# Mutating an antibody Fv against YmgB/AriR

The target is the biofilm development protein YmgB/AriR from Cyanophyceae: MRTSPNQSNLTISQIVERIVSSGKLARREHLMLTSAILSDDKISEEERYQINRVFDYLQTGRLKFVD

The starting Fv, with VH and VL each numbered sequentially: VH: EVQLVESGGGLVQPGGSLRLSCAASGFDFSNTAMNWVRQAPGKGLEWVGQIGNKEFDGTTHYAESVKGRFTISRDDSKNSLYLQMNSLKTEDTAVYYCARDMGVGGGLLYWGQGTTVTVSS VL: DIVMTQTPLSLSVTPGQPASISCKSSQSLEHIYGISYLNWVLQKPGQSPQRLIYEASRRDSGVPDRFSGSGSGTDFTLKISRVEAEDVGVYYCMQDLDGITFGQGTKLEIK

Predicted complex (target, then binder):
């Protein structure tokens, strides 16, 4: 049986790319991104940009919560 | 392959009406916001308006210059975008483009070839 | 409405030389988490417009890396490091923070 990827292996950029392309944000994803940015010294500048992109898009109405 | 094809342009007198269509293919039209942009002869690009996808309740926005005269609509079952233009003025003379909104924050990546509207006495 | 002002309105460039186009907005295009909602669009002669850059500095797929965007807030710049003949056309800045508005356009010509 082949190993399957799981969500714990996704990068922040991969998660954000999926969110942005769909226009939809799950509340668990929002919590995960919030937790990642609060762990500030463990994320890169590009990862910070991608998280802030999601937060900005939520505030401008370009994303909607799905749950 | 993404394709956008505008049609319905023509010659019309001031005060008249015209309905433009944009046939879309190669992407998930029902989940895509769509825009109309126009360009008067020898002039720059002017945004006309936008219609949201179904998840944003198909909300419309318009440039001040066309509010109350133009109406944007869509038929997701036909992958089609429409622009109803009423009370036309000579300054509405332009090439009209439909443009795919590239989702949240993406701007306008894909544009059609345009259809020409001439408003003249 | 957010007004977009481009300078220059016309630019004549020797092939291989750099070009620079300025775009200023009447209001900040930066939202509270720092994303600038500024796009650059090119219309080549006889063609429909095409987007080159979004979020001030992010190039679209297939756009050569000689094109670069920069700036934030109200002041933005598009640079072409080495102009080629295929770069001729009219360049527009465009904001999509509050509705959509375009600058007047900058016509780029080869001299």
């Amino acid at each position: 049986m082949r190993t399957s990827p799981n969500q714990s292996n996704l990068t922040i950029s991969q998660i954000v790319e999926r969110i942005v392309s769909s226009g939809k944000l799950a509340r668990r994803e929002h919590l995960m991104l919030t937790s990642a940015i609060l762990s500030d010294d463990k994320i890169s500048e590009e990862e910070r940009y991608q998280i802030n992109r999601v937060f900005d898009y939520l505030q401008t109405g370009r994303l909607k919560f799905v749950d | 392959e993404v394709q956008l094809v505008e049609s319905g342009g023509g010659l019309v007198q001031p005060g008249g009406s015209l309905r433009l269509s944009c046939a879309a293919s190669g992407f998930d039209f029902s989940n895509t916001a769509m825009n109309w942009v126009r360009q008067a002869p020898g002039k720059g690009l002017e945004w006309v308006g936008q219609i949201g996808n179904k998840e944003f309740d198909g909300t419309t926005h318009y440039a001040e210059s066309v509010k109350g005269r133009f109406t944007i609509s869509r038929d997701d079952s036909k992958n089609s975008l429409y622009l109803q233009m009423n009370s036309l003025k000579t300054e509405d003379t332009a090439v009209y483009y439909c443009a795919r909104d590239m989702g949240v924050g993406g701007g306008l990546l894909y544009w059609g070839q345009g259809t020409t509207v001439t408003v003249s006495s | 409405d957010i007004v977009m002002t481009q300078t220059p309105l016309s630019l004549s460039v020797t092939p291989g030389q750099p070009a620079s186009i300025s775009c200023k907005s009447s209001q900040s295009l930066e939202h509270i988490y720092g994303i600038s909602y500024l796009n650059w669009v090119l219309q080549k002669p006889g063609q429909s417009p095409q987007r080159l850059i979004y979020e001030a500095s992010r190039r679209d797929s297939g756009v050569p890396d000689r094109f670069s965007g920069s700036g934030s807030g109200t002041d933005f710049t598009l640079k072409i490091s080495r102009v080629e003949a295929e770069d001729v056309g009219v360049y527009y800045c465009m904001q999509d923070l509050d509705g959509i508005t375009f600058g007047q356009g900058t016509k780029l010509e080869i001299k």

However plausible they seem, the structures and binding effects below are computed predictions, not measurements.

## Round 1

With the starting Fv as the template, does mutating VL tyrosine 33 to asparagine and VL glutamate 55 to aspartate help or harm binding?

Prediction: It harms binding greatly. In the template, VL Tyr33 rests against target Asn52, Phe55, Asp56 and Gln59, while VL Glu55 pairs with target Arg53 and hydrogen-bonds to Tyr49 and Tyr57. The shorter replacements may fall short of these partners, but the variant has no reliable pose to confirm this.

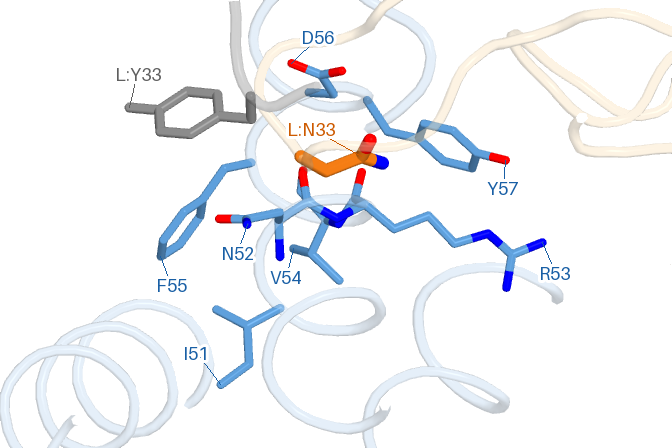
VL tyrosine 33 to asparagine, overlaid on the template pose near target Asn52, Phe55 and Asp56, with the old side chain gray, the new one orange and target residues blue. Each close-up shows one of several predicted models, with close polar atoms joined by dashes; only those that persist from model to model count as bonds in the text.

## Round 2

Would one anticipate weaker binding after mutating VL isoleucine 35 to leucine and VL arginine 58 to tyrosine?

Prediction: Yes, much weaker binding is anticipated. VL Ile35 fits against target Tyr49, Asn52, Arg53 and Asp56, and VL Arg58 forms a salt bridge with target Glu46. Leucine branches differently and tyrosine has no positive charge. Either could matter, and the new contacts are uncertain.

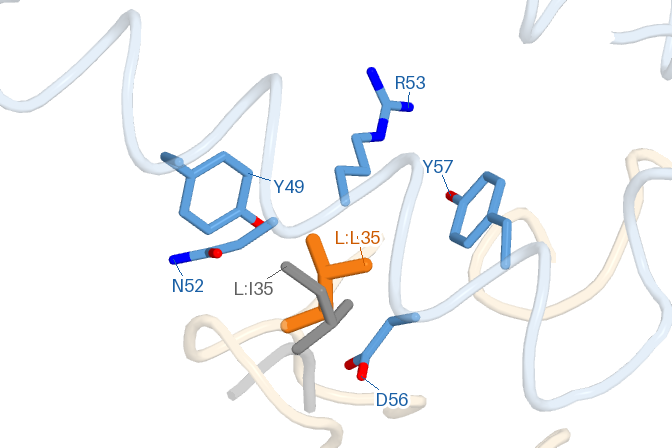
VL isoleucine 35 to leucine, overlaid on the template pose near target Tyr49, Arg53 and Asp56.

## Round 3

Does mutating VL arginine 58 to serine and VL leucine 97 to threonine make this a weaker binder?

Prediction: Yes, far weaker. The variant cannot be placed with confidence. Since VL Leu97 only grazes target Arg62, the likelier cause is losing the charge that pairs VL Arg58 with target Glu46.

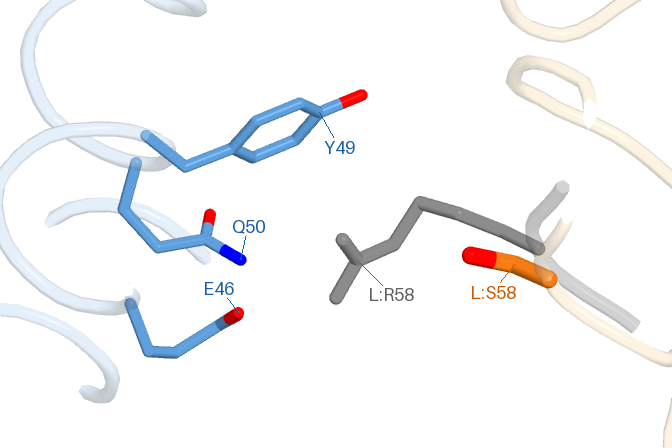
VL arginine 58 to serine, overlaid on the template pose near target Glu46, Tyr49 and Gln50.

## Round 4

If we mutate VL tyrosine 37 to valine, does the binder hold on any differently?

Prediction: Yes, it loses much of its hold. The tyrosine ring lies against target Tyr57 and Arg62, and valine is probably too short to fill that space. No dependable pose emerges, but this lone mutation shows that the position matters.

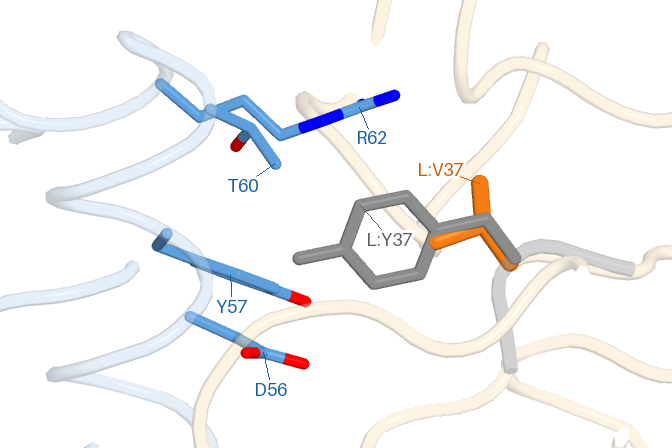
VL tyrosine 37 to valine, overlaid on the template pose near target Tyr57 and Arg62.

## Round 5

Does mutating VH glycine 105 to arginine and VL isoleucine 32 to serine help or harm binding?

Prediction: It helps greatly, and this variant becomes the template. VH Gly105 hardly reaches target Tyr57 and Arg62, whereas arginine forms a salt bridge with target Glu17 and leans on Val20, which VH Val104 now also touches. VL Ser32 keeps the backbone hydrogen bond to target Asp56. The new charge pair is a possible explanation, but neither mutation is tested alone.

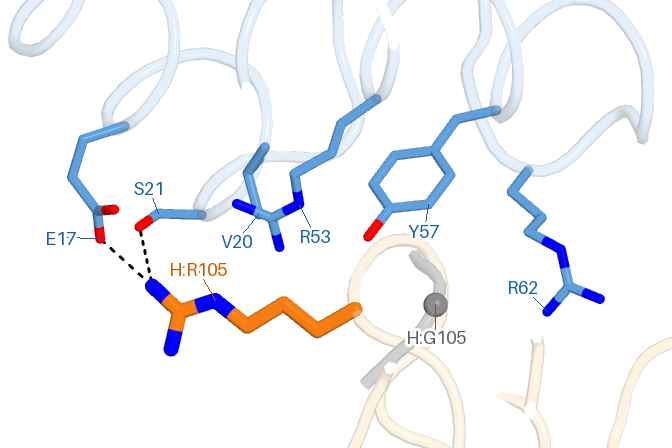
VH glycine 105 to arginine, with target Glu17, Val20, Tyr57 and Arg62.

## Round 6

Would one expect mutating VH glutamate 55 to aspartate to weaken binding?

Prediction: No, better binding is expected, and the mutation joins the template. Both acids pair with target Lys24 and touch Lys64, while neighbouring VH Phe56 gains contact with target Gly61. The shorter side chain may let the loop settle closer while keeping its charge pair.

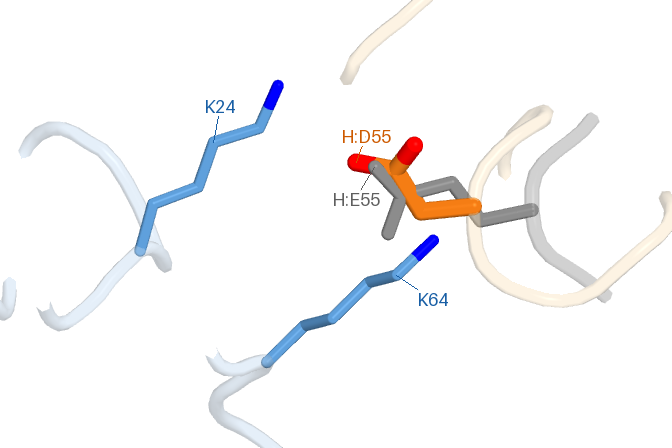
VH glutamate 55 to aspartate, with target Lys24 and Lys64.

## Round 7

Does mutating VH arginine 105 to glycine and VL histidine 31 to serine make the binder weaker?

Prediction: Yes, weaker. Glycine makes a backbone hydrogen bond to target Tyr57 but gives up the Glu17 salt bridge and the packing against Val20 and Tyr57. VL Ser31 still hydrogen-bonds to target Asp56 but lacks the histidine's packing against Asp56, Gln59 and Thr60. Either loss could contribute.

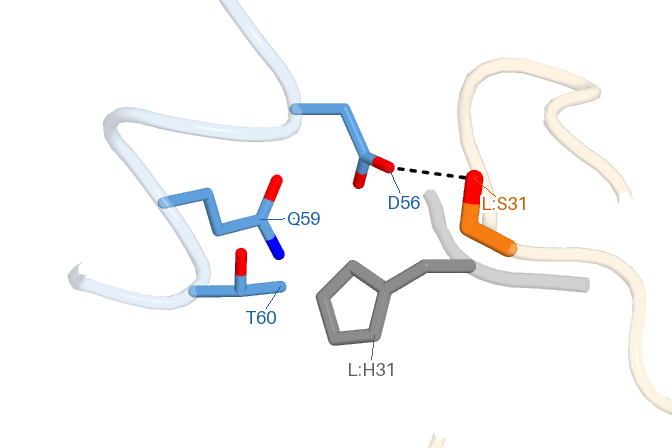
VL histidine 31 to serine, with target Asp56, Gln59 and Thr60.

## Round 8

If we mutate VL tyrosine 37 to lysine and VL arginine 58 to leucine, does the binder's hold change?

Prediction: Yes, it weakens sharply. In this template, VL Tyr37 hydrogen-bonds to target Asp56 and contacts Tyr57 and Arg62. The variant's placement is unresolved, but lysine could bring a repelling charge near target Arg62, and leucine cannot form the salt bridge to target Glu46.

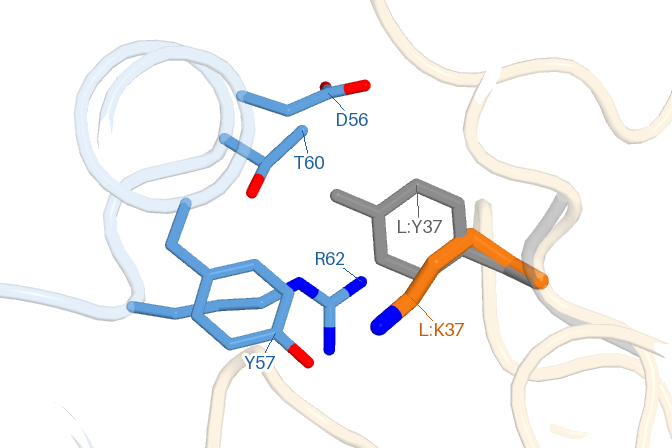
VL tyrosine 37 to lysine, overlaid on the template pose near target Asp56, Tyr57 and Arg62.

## Round 9

Does mutating VL histidine 31 to serine on its own help or harm binding?

Prediction: It harms binding greatly. Serine keeps the hydrogen bond to target Asp56, but the ring's packing disappears, and VL Tyr33 and Ile35 lose their backbone bonds to that aspartate. Histidine may therefore brace the loop. Round 7 includes this mutation yet suffers less without VH Arg105, which leaves the arginine's own value uncertain.

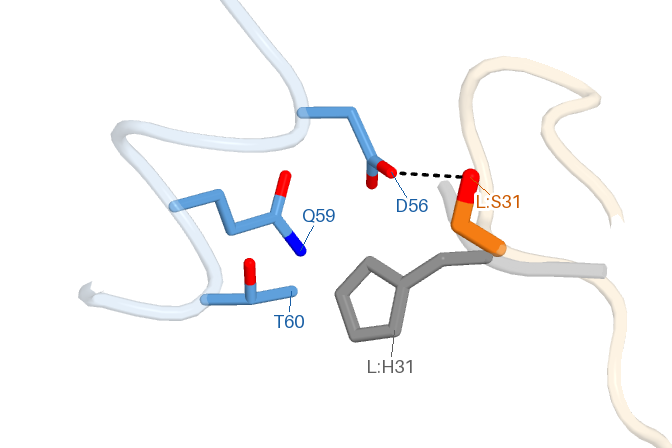
VL histidine 31 to serine, beside target Asp56, Gln59 and Thr60.

## Round 10

Would one anticipate poorer binding after mutating VL serine 32 to asparagine and VL tyrosine 37 to arginine?

Prediction: Yes, far poorer binding is anticipated. The template's VL Ser32 hydrogen-bonds to target Gln59, and VL Tyr37 sits against target Arg62. Trading that ring for a like charge is a plausible problem, although the modelled complex is too uncertain to show it.

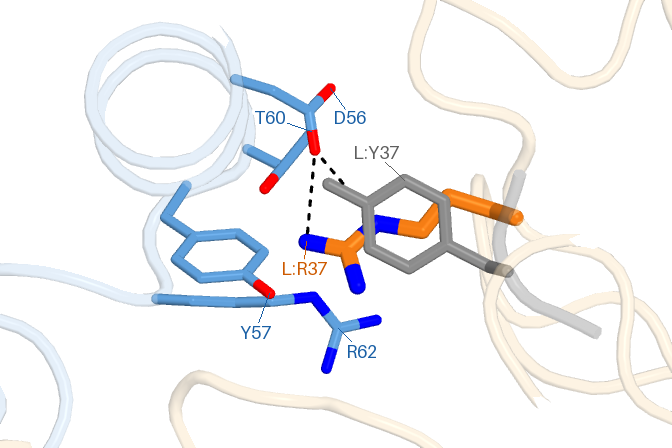
VL tyrosine 37 to arginine, with target Asp56, Tyr57 and Arg62.

## Round 11

Does mutating VH valine 104 to glutamine and VL isoleucine 35 to tryptophan give a weaker binder?

Prediction: Yes, a much weaker one. VH Val104 nestles among target Val20, Tyr57, Arg62 and Leu63, and VL Ile35 against target Tyr49, Arg53 and Asp56. The longer, polar glutamine or the bulky tryptophan may crowd its site, but no trustworthy arrangement is found.

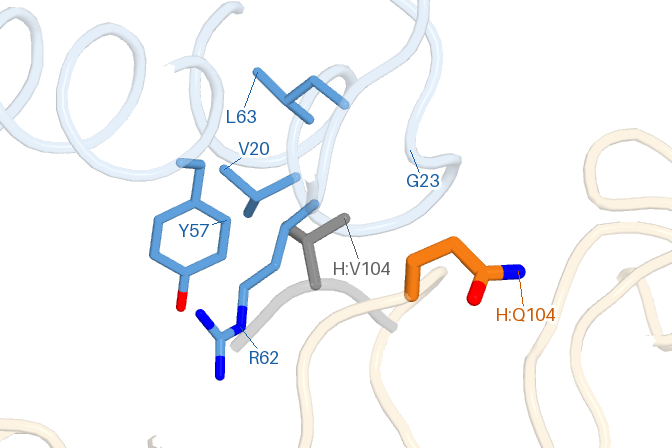
VH valine 104 to glutamine, with target Val20, Tyr57, Arg62 and Leu63.

## Round 12

If we mutate VL tyrosine 33 to phenylalanine and VL arginine 58 to lysine, does the binder grip any differently?

Prediction: Yes, it grips far less well. Phenylalanine preserves the tyrosine's contacts. Lysine still touches target Tyr49 but loses the Glu46 salt bridge, and VL His31 stops packing against target Asp56. The lost bridge suggests that VL position 58 needs arginine's reach and forked tip as well as its charge.

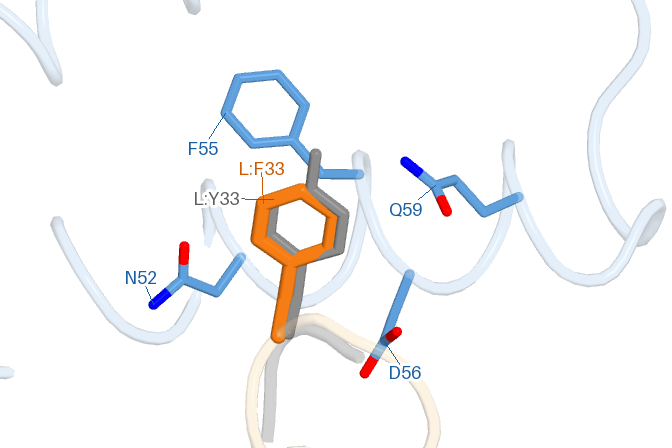
VL tyrosine 33 to phenylalanine, with target Asn52, Phe55, Asp56 and Gln59.

## Round 13

Does mutating VH glycine 58 to tyrosine and VH valine 104 to alanine help or harm binding?

Prediction: It helps, and both mutations enter the template. Alanine keeps the contacts with target Val20, Tyr57, Arg62 and Leu63 and adds a backbone-to-backbone hydrogen bond with Val20, perhaps because it can approach more closely. Some contacts lapse, including the hydrogen bond from VL His31 to target Asp56. VH Tyr58 makes no lasting target contact, though it could contribute indirectly.

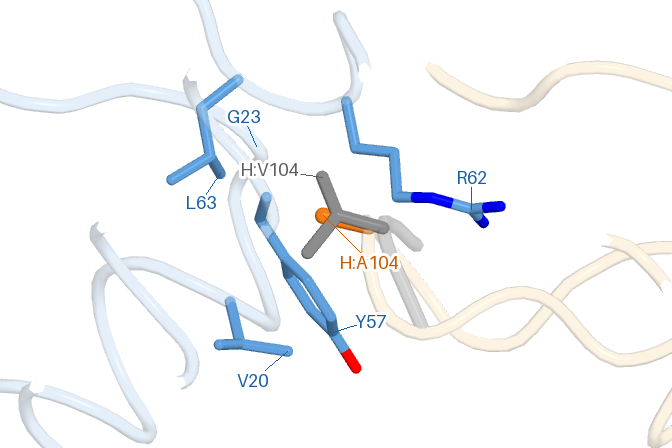
VH valine 104 to alanine, with target Val20, Tyr57, Arg62 and Leu63.

## Round 14

Would one expect weaker binding after mutating VL tyrosine 37 to arginine and VL leucine 97 to phenylalanine?

Prediction: Yes, weaker binding is expected. VL Arg37 loses the tyrosine's hydrogen bonds to target Asp56 and Thr60 and lies against Arg62, where the charges probably repel. VL Phe97 finds no stable partner, whereas leucine brushes target Thr60 and Arg62. VH Ala104 also loses its backbone bond to target Val20.

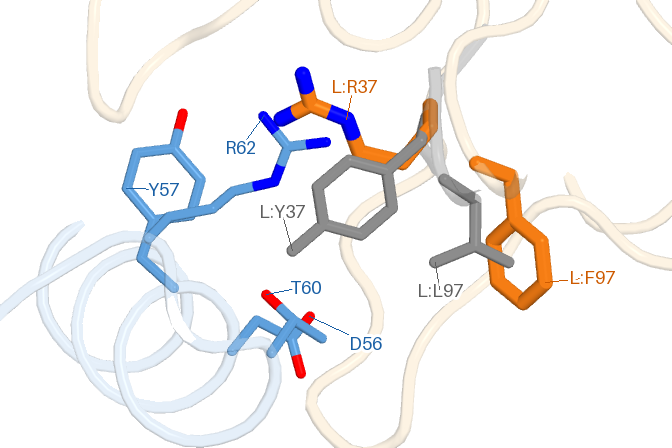
VL tyrosine 37 to arginine and VL leucine 97 to phenylalanine, with target Asp56, Thr60 and Arg62.

## Round 15

Does mutating VL histidine 31 to aspartate and VL tyrosine 37 to phenylalanine weaken the binder?

Prediction: Yes, severely. With no credible pose, chemistry is the only guide. Aspartate replaces a ring that touches target Gln59 and Thr60 with a negative charge near Asp56. Phenylalanine lacks the hydroxyl that bonds to target Asp56 and Thr60.

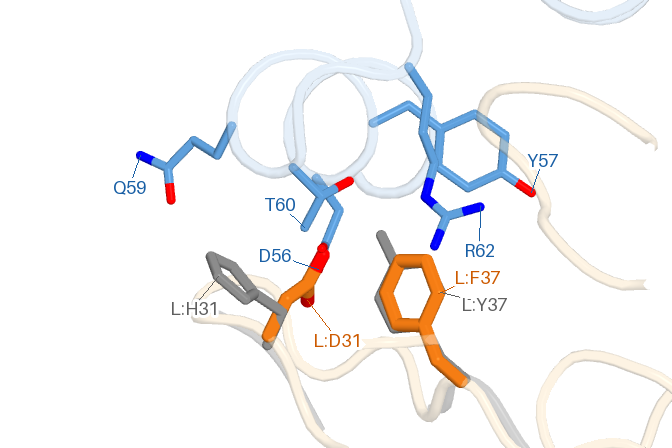
VL tyrosine 37 to phenylalanine and VL histidine 31 to aspartate, overlaid on the template pose near target Asp56, Gln59 and Thr60.

## Round 16

If we mutate VL tyrosine 33 to isoleucine and VL tyrosine 37 to threonine, does the binder hold on differently?

Prediction: Yes, its hold is much poorer. Together, the two rings cover the target helix from Asn52 to Thr60. Short, branched side chains probably cannot replace that broad surface, although where the variant sits is unclear.

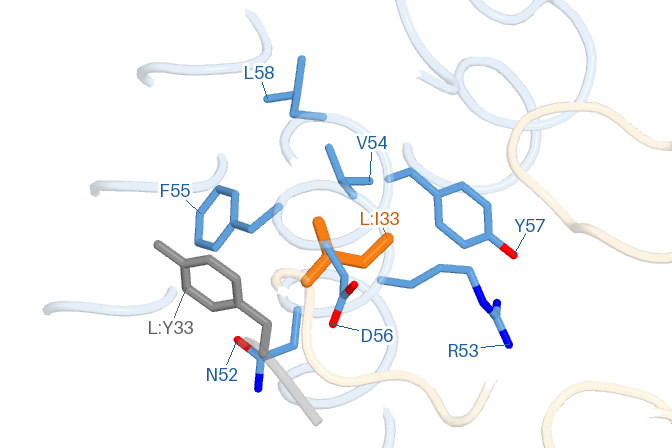
VL tyrosine 33 to isoleucine, overlaid on the template pose near target Asn52, Phe55 and Asp56.

## Round 17

Does mutating VH alanine 104 to leucine and VL glutamate 55 to valine help or harm binding?

Prediction: It does great harm. Leucine may push the VH backbone away from target Val20, and valine cannot reproduce the glutamate's polar bonds to target Tyr49, Arg53 and Tyr57. The variant's geometry is too doubtful to favor either explanation.

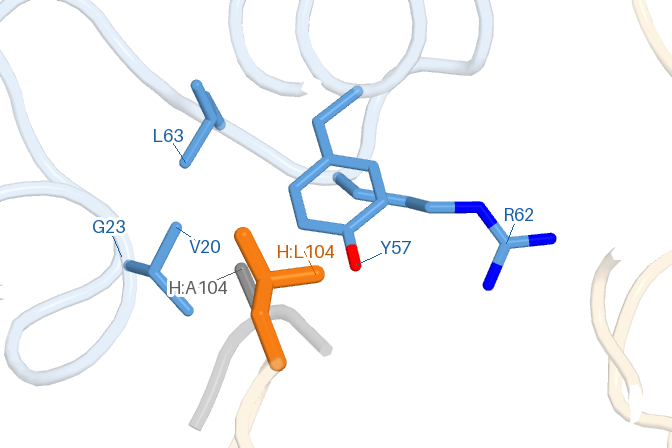
VH alanine 104 to leucine, with target Val20, Tyr57, Arg62 and Leu63.

## Round 18

Would one anticipate weaker binding after mutating VL isoleucine 35 to phenylalanine?

Prediction: Yes, much weaker binding is anticipated. The ring still touches target Tyr49, Arg53 and Asp56 and adds Asn52, and new hydrogen bonds appear elsewhere. However, VL positions 34 and 35 both lose their backbone bonds to target Asp56. The extra bulk may displace the loop, costing more than the added contacts repay.

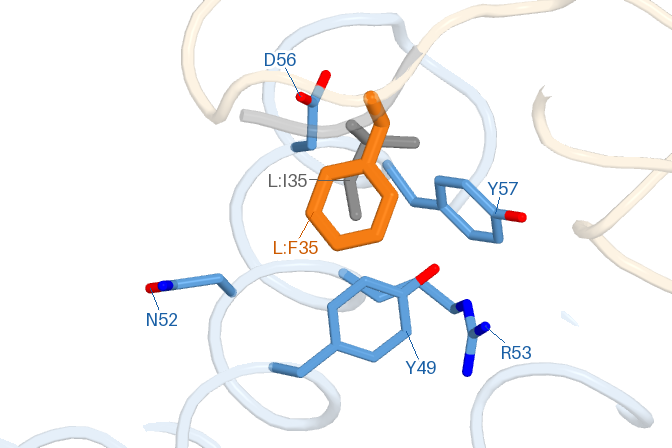
VL isoleucine 35 to phenylalanine, with target Tyr49, Asn52, Arg53 and Asp56.

## What the predictions favor

The best design is the Round 13 variant, predicted to bind far better than the start, with a confidently modelled interface. It carries VH Asp55, Tyr58, Ala104 and Arg105, together with VL Ser32.

Its sequence: VH: EVQLVESGGGLVQPGGSLRLSCAASGFDFSNTAMNWVRQAPGKGLEWVGQIGNKDFDYTTHYAESVKGRFTISRDDSKNSLYLQMNSLKTEDTAVYYCARDMGARGGLLYWGQGTTVTVSS VL: DIVMTQTPLSLSVTPGQPASISCKSSQSLEHSYGISYLNWVLQKPGQSPQRLIYEASRRDSGVPDRFSGSGSGTDFTLKISRVEAEDVGVYYCMQDLDGITFGQGTKLEIK

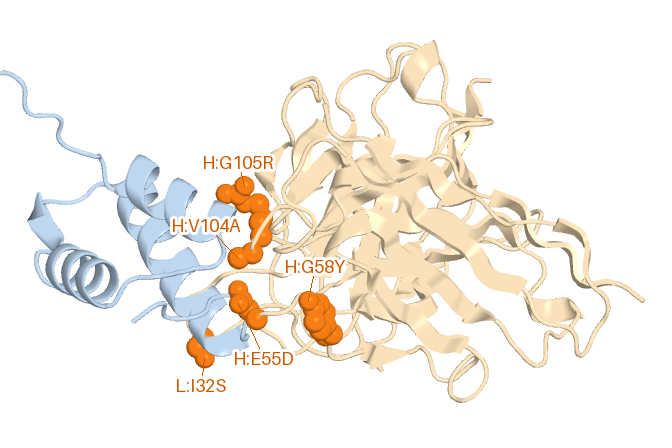
The whole final complex, with the target pale blue, the binder pale orange and side chains that differ from the start as orange spheres.

The predictions favor a first VL loop that presents its backbone to target Asp56 at positions 33 to 35. Single mutations give the clearest support for histidine at VL 31, compact isoleucine at VL 35 and tyrosine at VL 37, which supplies both a ring and a hydroxyl. Paired mutations also suggest keeping an aromatic ring at VL 33.

Around this core, the predictions favor complementary charges of suitable length: VL Glu55 for target Arg53, VL Arg58 for target Glu46, and VH Asp55 for target Lys24. VH Arg105 pairs with target Glu17, though its separate benefit is unproven. A small residue at VH 104 appears to suit the site beside target Val20.

The changes to avoid, on these predictions, are added bulk at VH 104 or VL 35, positive charge at VL 37 beside target Arg62, and loss of the VL rings or salt bridges. Even a substitution that adds contacts can fare poorly when the backbone bonds to target Asp56 give way.